A proline flanked by glycines sits at the start of a helix in the target, a bacterial PadR-family transcription regulator. With no side chains on either side of it, its ring and the nearby backbone lie open to a partner, with tyrosines and arginines around them. All structures here, and all gains, losses and ties, come from computation rather than experiment.

The target sequence is: MTPLTPAAFALLLALTEGEQHGYRLIADVERLTGGTLVLGPGTLYRTLQRLRVDGMVEESGTDEEAVRADRRAERRRSYRITPTGSRAVRDEARRLANLLSSETARAVLRSDERGER

The starting binder, an acidic 64-residue miniprotein, is: QSLEEIIEEFQDEFFDLFEKVMDLIDELEEDDDDDDEFEDIYEDIIEAFDEIFFALYERKKALQ

The binder presents two helices to the site. Its Phe15, Phe18 and Phe53 gather around the target's Pro41, while its carboxylates reach toward the target's Arg76 and Arg77. Each step makes one substitution in the binder and is compared with the reference, the best design up to that point.

The first step changes aspartate 23 to lysine, on the first helix, where the aspartate forms a salt bridge with the target's Arg77. The variant ranks lower. The lysine puts a positive charge beside that arginine, probably turning attraction into repulsion, and binder Gln11 also loses its hydrogen bond to target Tyr23.

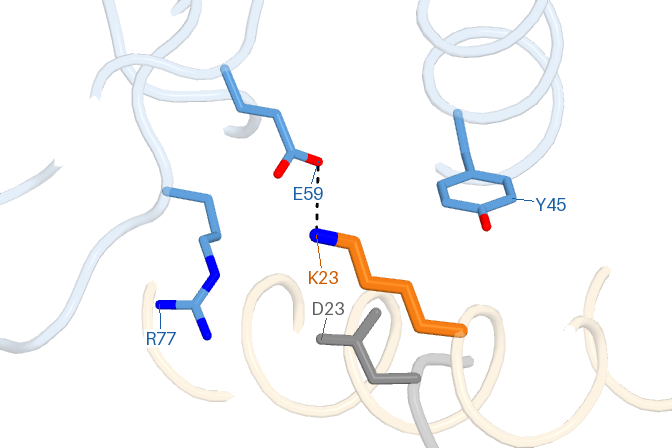
Aspartate 23 to lysine near Tyr45, Glu59 and Arg77, with the old side chain gray, the new one orange and target residues blue. Each close-up shows one of several predicted models, with close polar atoms joined by dashes; the text counts only contacts that most of the models share.

Earlier in that helix, glutamate 8 rests against the target's Tyr23. Changing it to methionine is disfavored by the calculation. The methionine only grazes the ring, and binder Phe15 and Phe53 lose contact with target Ile26 and Tyr23, respectively. That loosening of the neighboring aromatics may matter more than the contact at position 8 itself.

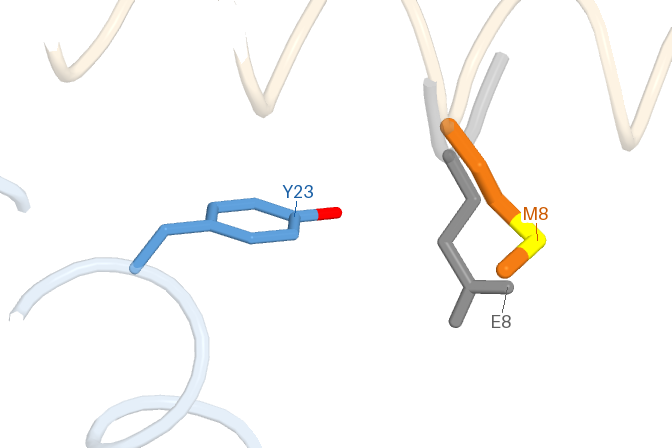
Glutamate 8 to methionine, with the target's Tyr23.

On the second helix, phenylalanine 54 lies over Val38 and Gly40 in a target loop. Substituting aspartate ranks far lower, and the complex can no longer be modelled with confidence, so there are no new contacts to read. Plausibly, a short, charged side chain is costly to desolvate against a valine and bare backbone; aspartate is also a poor helix former.

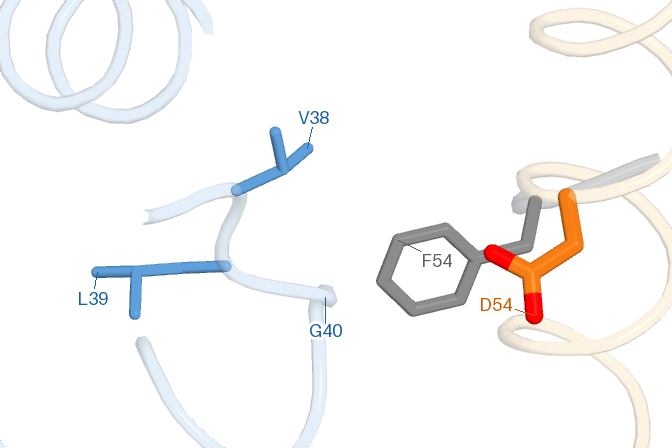
Phenylalanine 54 to aspartate, laid onto the earlier design's pose, with the target's Val38, Leu39 and Gly40.

Next comes isoleucine 46 to phenylalanine, at a second-helix position that touches target Gly42 and Arg46. The ranking is about the same. The ring keeps those contacts and reaches target Tyr45, while binder Asp26 and Asp50 gain polar links to target Arg77 and Thr43, respectively. Several contacts with target Tyr23 disappear, however, so gains on one side may be offset on the other.

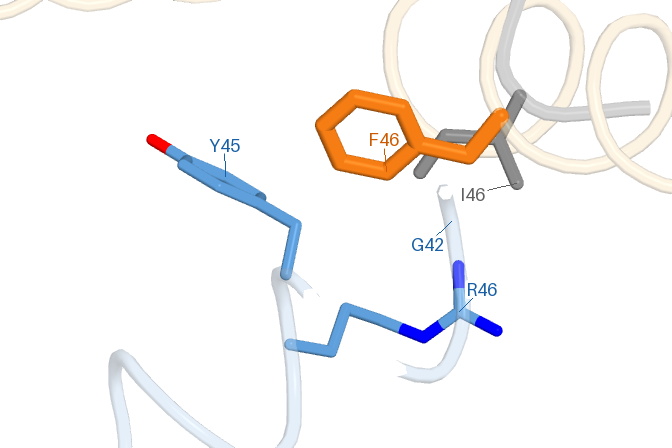
Isoleucine 46 to phenylalanine, with the target's Gly42, Tyr45 and Arg46.

Phenylalanine 53, also on the second helix, fits among the target's Tyr23, Ile26 and Pro41. Changing it to tryptophan is predicted to stabilize the complex, and this variant becomes the reference. The indole has the same partners and presumably covers their nonpolar surface more fully. Binder Phe54 gains contact with target Leu39. At target Tyr23, binder Glu8 trades packing for a backbone hydrogen bond, and Gln11 loses its hydrogen bond.

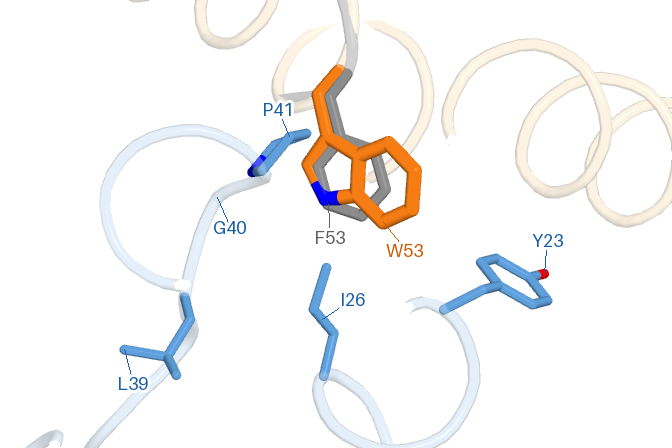
Phenylalanine 53 to tryptophan, with the target's Tyr23, Ile26, Leu39, Gly40 and Pro41.

With Trp53 in place, the next substitution is aspartate 26 to glutamate, where the first helix hydrogen-bonds to target Tyr45. It ranks higher and is carried forward. The bond survives, and binder Asp50 now settles against target Gly42 and hydrogen-bonds to both the side chain and backbone of Thr43, although binder Gln11 leaves target Tyr23. The extra methylene may let the carboxylate hold its tyrosine while the binder seats more comfortably.

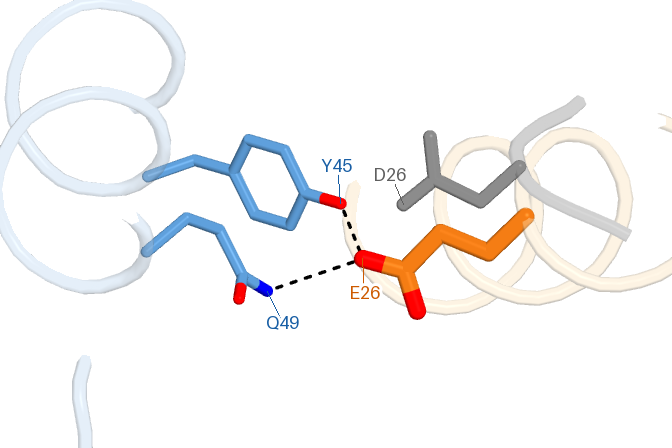
Aspartate 26 to glutamate, with the target's Tyr45 and Gln49.

Glutamate 8, by now only brushing target Tyr23, is changed to isoleucine. The calculation shows no real preference. Isoleucine makes just as little contact, and binder Ile46 slips off target Arg46. Neither nonpolar replacement has helped here, which suggests that the position is too peripheral to bury much surface.

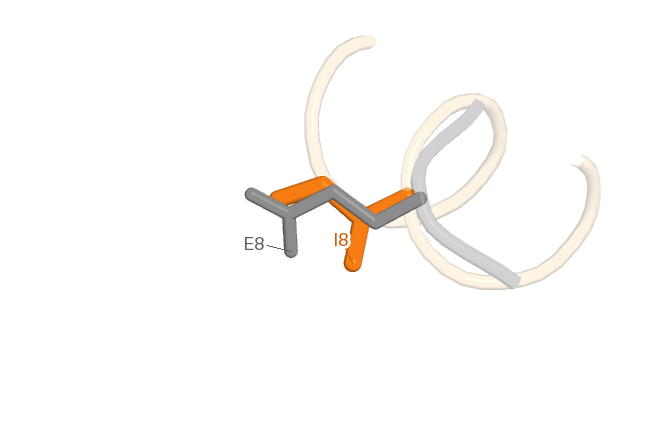
Glutamate 8 to isoleucine, with no target residue close enough to be drawn.

Glutamate 43, on the second helix, pairs with the target's Arg46. Replacing it with tyrosine leaves the ranking essentially unchanged. The ring packs against the arginine, and that contact apparently makes up for the lost salt bridge.

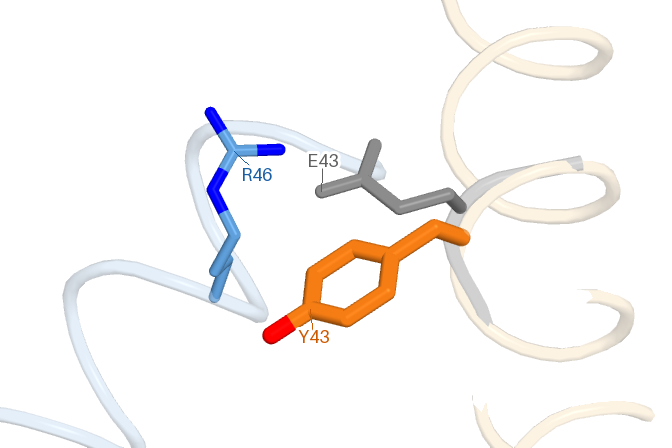
Glutamate 43 to tyrosine, with the target's Arg46.

The following step is glutamate 27 to lysine, at a first-helix position with no persistent target contact. The calculation favors it, making this the new reference. The lysine has no steady partner on the target either, but binder Glu19 gains a hydrogen bond to the backbone of target Arg77. Any effect is presumably indirect: a positive charge could ease repulsion along this very acidic helix, though the contacts do not establish that.

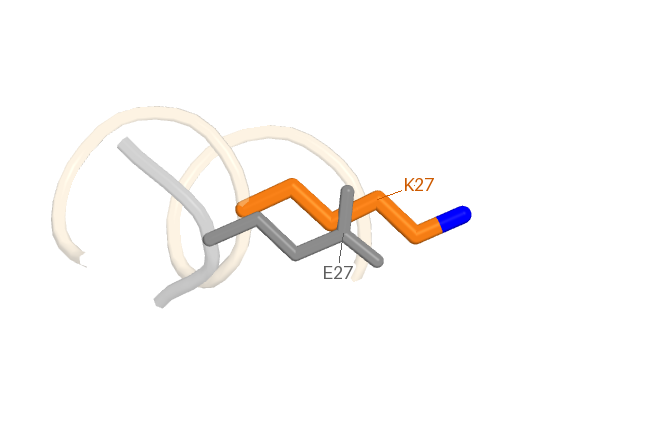
Glutamate 27 to lysine, with no target residue near enough to be shown.

Isoleucine 46, against target Gly42 and Arg46, is now changed to methionine. This ranks level with the reference. Like phenylalanine, methionine extends to target Tyr45, and binder Trp53 gains a hydrogen bond to the backbone of target Leu39. The position seems to accept several hydrophobic shapes without rewarding extra reach.

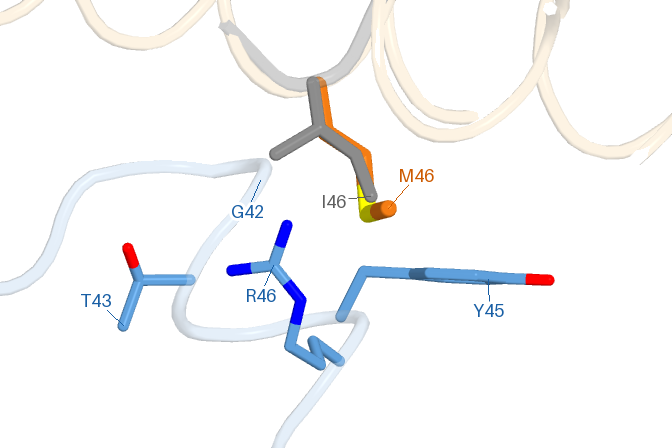
Isoleucine 46 to methionine, with the target's Gly42, Thr43, Tyr45 and Arg46.

A turn earlier, the binder's tyrosine 42 leans on the target's Tyr45. Substituting methionine makes no appreciable difference. The new side chain hardly reaches the target ring, so the original contact probably contributes little.

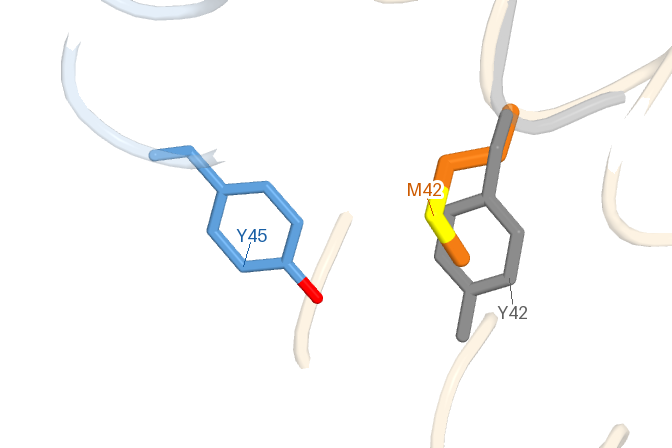
Tyrosine 42 to methionine, with the target's Tyr45.

Aspartate 23, still paired with target Arg77, is next changed to threonine. The result is a tie. The hydroxyl hydrogen-bonds to the arginine in place of the salt bridge. Read alongside the lysine variant, this suggests that a neutral polar partner suffices and that the earlier penalty came from like charges meeting.

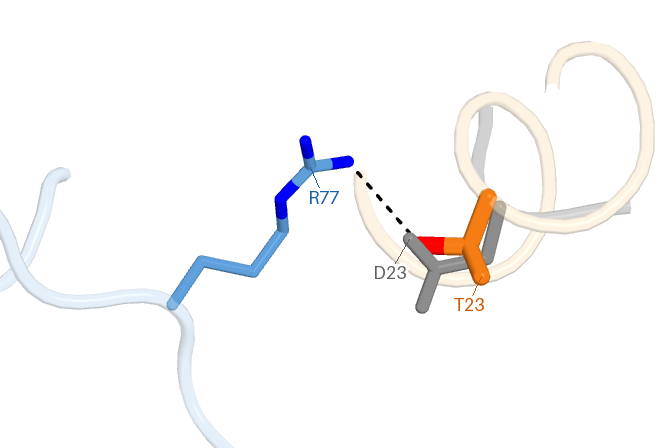
Aspartate 23 to threonine, with the target's Arg77.

Aspartate 12, on the first helix, touches target Tyr23 and forms a salt bridge with Arg76. Lengthening it to glutamate is neither favored nor disfavored. Both interactions remain, with added packing against the arginine, whose flexible side chain can probably accommodate either length.

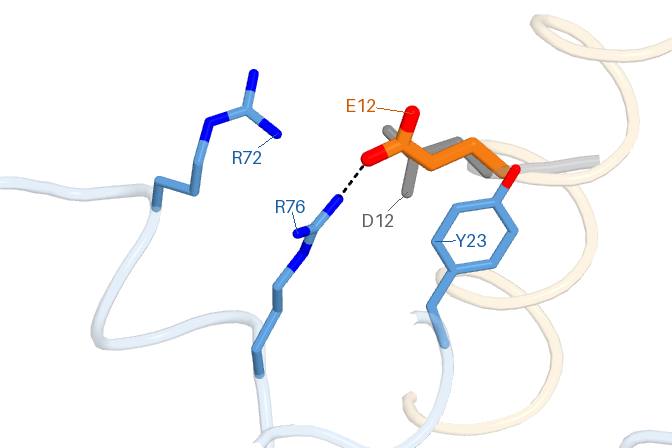
Aspartate 12 to glutamate, with the target's Tyr23, Arg72 and Arg76.

The same aspartate 12, between target Tyr23 and Arg76, is then changed to proline. The ranking holds roughly steady. Proline keeps the tyrosine contact and gives up the salt bridge, perhaps affordably because binder Asp16 also engages Arg76. Proline usually disrupts a helix, and the contacts do not explain why it escapes a penalty.

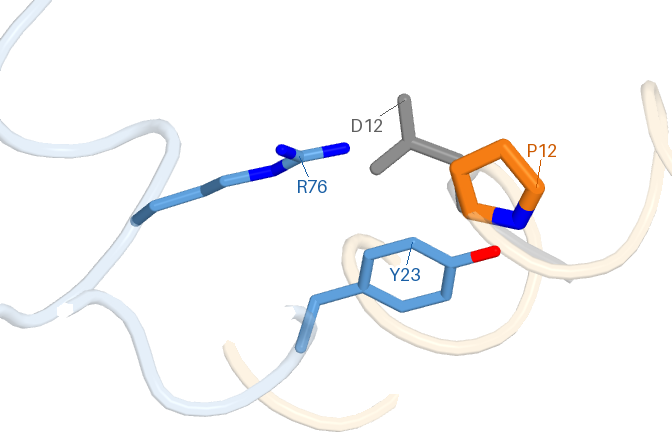
Aspartate 12 to proline, with the target's Tyr23 and Arg76.

Phenylalanine 18 projects from the first helix onto the target's Pro41, Gly42 and Tyr45. Changing it to leucine is predicted to destabilize the complex greatly. Leucine keeps the proline and tyrosine but misses the glycine. Binder Glu19 and Glu26 lose their polar links to target Arg77, and Trp53 loses target Gly40, although Glu19 finds target Tyr45 and Tyr79 and Gln11 regains Tyr23. A broad, flat ring seems needed to fill this space and keep the surrounding contacts aligned.

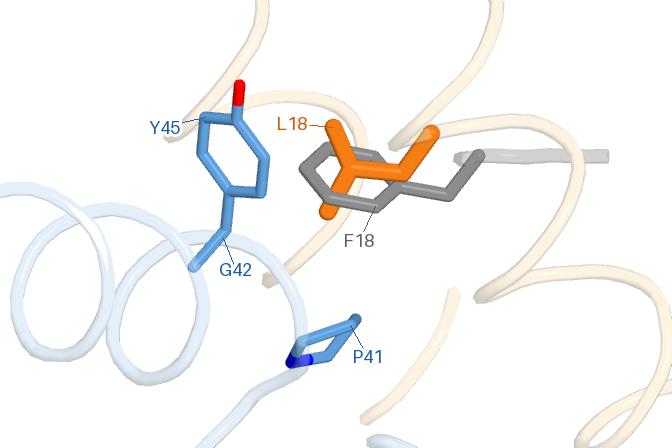
Phenylalanine 18 to leucine, with the target's Pro41, Gly42 and Tyr45.

Back at tyrosine 42, beside target Tyr45, the substitution is to tryptophan. This design ranks lower. The indole still meets the tyrosine, but binder Glu19 loses its bond to the backbone of target Arg77, and binder Asp16 comes close to the like-charged target Glu74. Since methionine is tolerated, the likely problem is that the bulkier ring nudges the binder out of position.

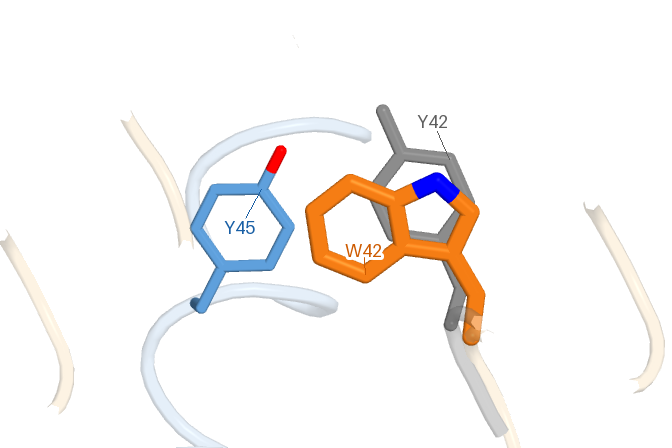
Tyrosine 42 to tryptophan, with the target's Tyr45.

Toward the end of the second helix, tyrosine 57 hydrogen-bonds to target Glu30 and covers Val38. Exchanging it for tryptophan has little effect on the ranking. Both interactions persist, presumably because the indole also combines an aromatic face with a hydrogen-bond donor.

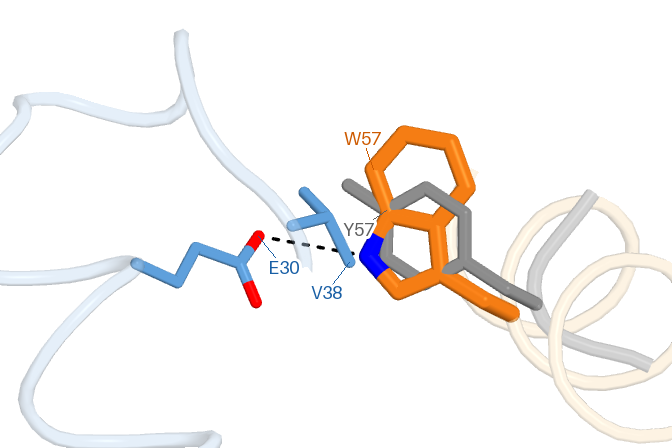
Tyrosine 57 to tryptophan, with the target's Glu30 and Val38.

Phenylalanine 54, now spanning target Val38, Leu39 and Gly40, is changed to glutamine. The variant ranks about even with the reference. Glutamine makes no lasting target contact, while binder Trp53 gains a hydrogen bond to the backbone of target Leu39. The ring therefore looks dispensable here, pointing to aspartate's charge or poor helix propensity as the earlier problem, though that variant also lacked Trp53.

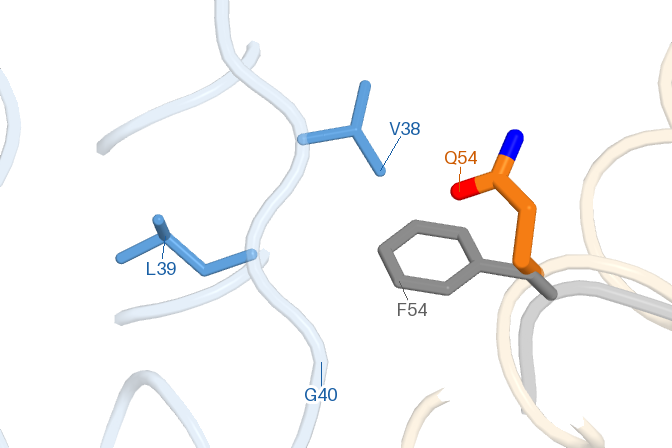
Phenylalanine 54 to glutamine, with the target's Val38, Leu39 and Gly40.

On the first helix, glutamate 19 lies along target Arg77 and hydrogen-bonds to its backbone. The calculation disfavors changing it to asparagine. The new side chain loses that hold and only skims target Arg75. It is probably too short to reach the backbone, and it also removes a negative charge beside an arginine-rich segment.

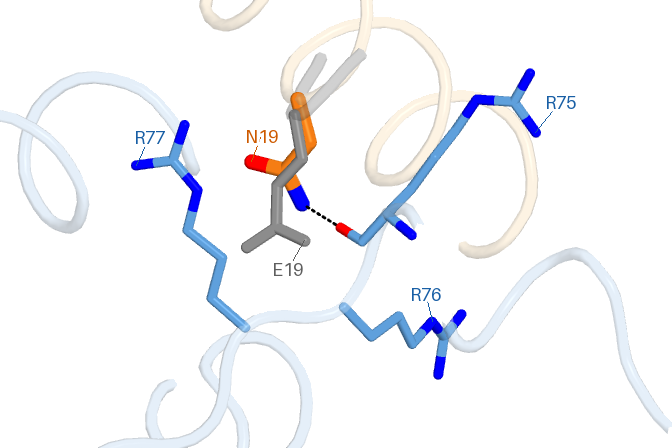
Glutamate 19 to asparagine, with the target's Arg75, Arg76 and Arg77.

The best design overall combines phenylalanine 53 to tryptophan, aspartate 26 to glutamate and glutamate 27 to lysine. It ranks far higher than the starting binder, and its interface is predicted with confidence.

Its sequence is: QSLEEIIEEFQDEFFDLFEKVMDLIEKLEEDDDDDDEFEDIYEDIIEAFDEIWFALYERKKALQ

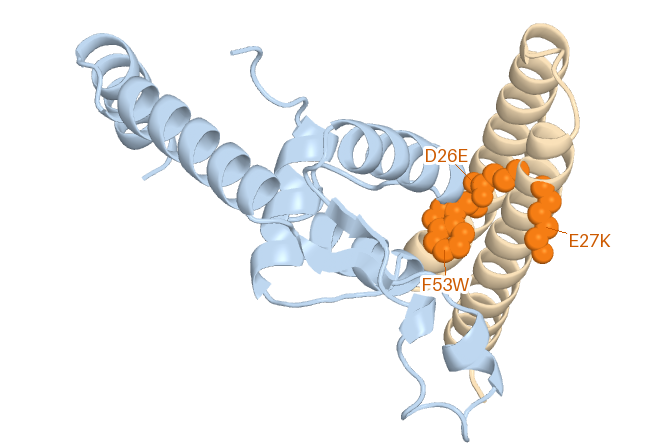
The final complex, with the target pale blue, the binder pale orange and the side chains that differ from the start as orange spheres.

For this target, the predictions favor broad aromatic side chains around Pro41. Binder position 18 does much better with phenylalanine than leucine, and position 53 prefers tryptophan against the target's Tyr23, Ile26 and Pro41. Binder Phe15 shares that patch, and Asp50 hydrogen-bonds to target Gly42 and Thr43, although neither is tested by substitution.

Beside this core, the models favor long acidic side chains: binder Glu19 reaching the backbone of target Arg77, and Glu26 linking target Tyr45 and Arg77. Lysine is preferred to glutamate at binder position 27, which has no steady target contact. Other binder positions appear more forgiving: 46 accepts several hydrophobic residues, 57 either donor-bearing aromatic, 23 aspartate or threonine, and 12 and 43 can each give up a salt bridge. The calculations argue against a positive charge at 23, a smaller side chain at 18, asparagine at 19, tryptophan at 42, methionine at 8 and, especially, aspartate at 54.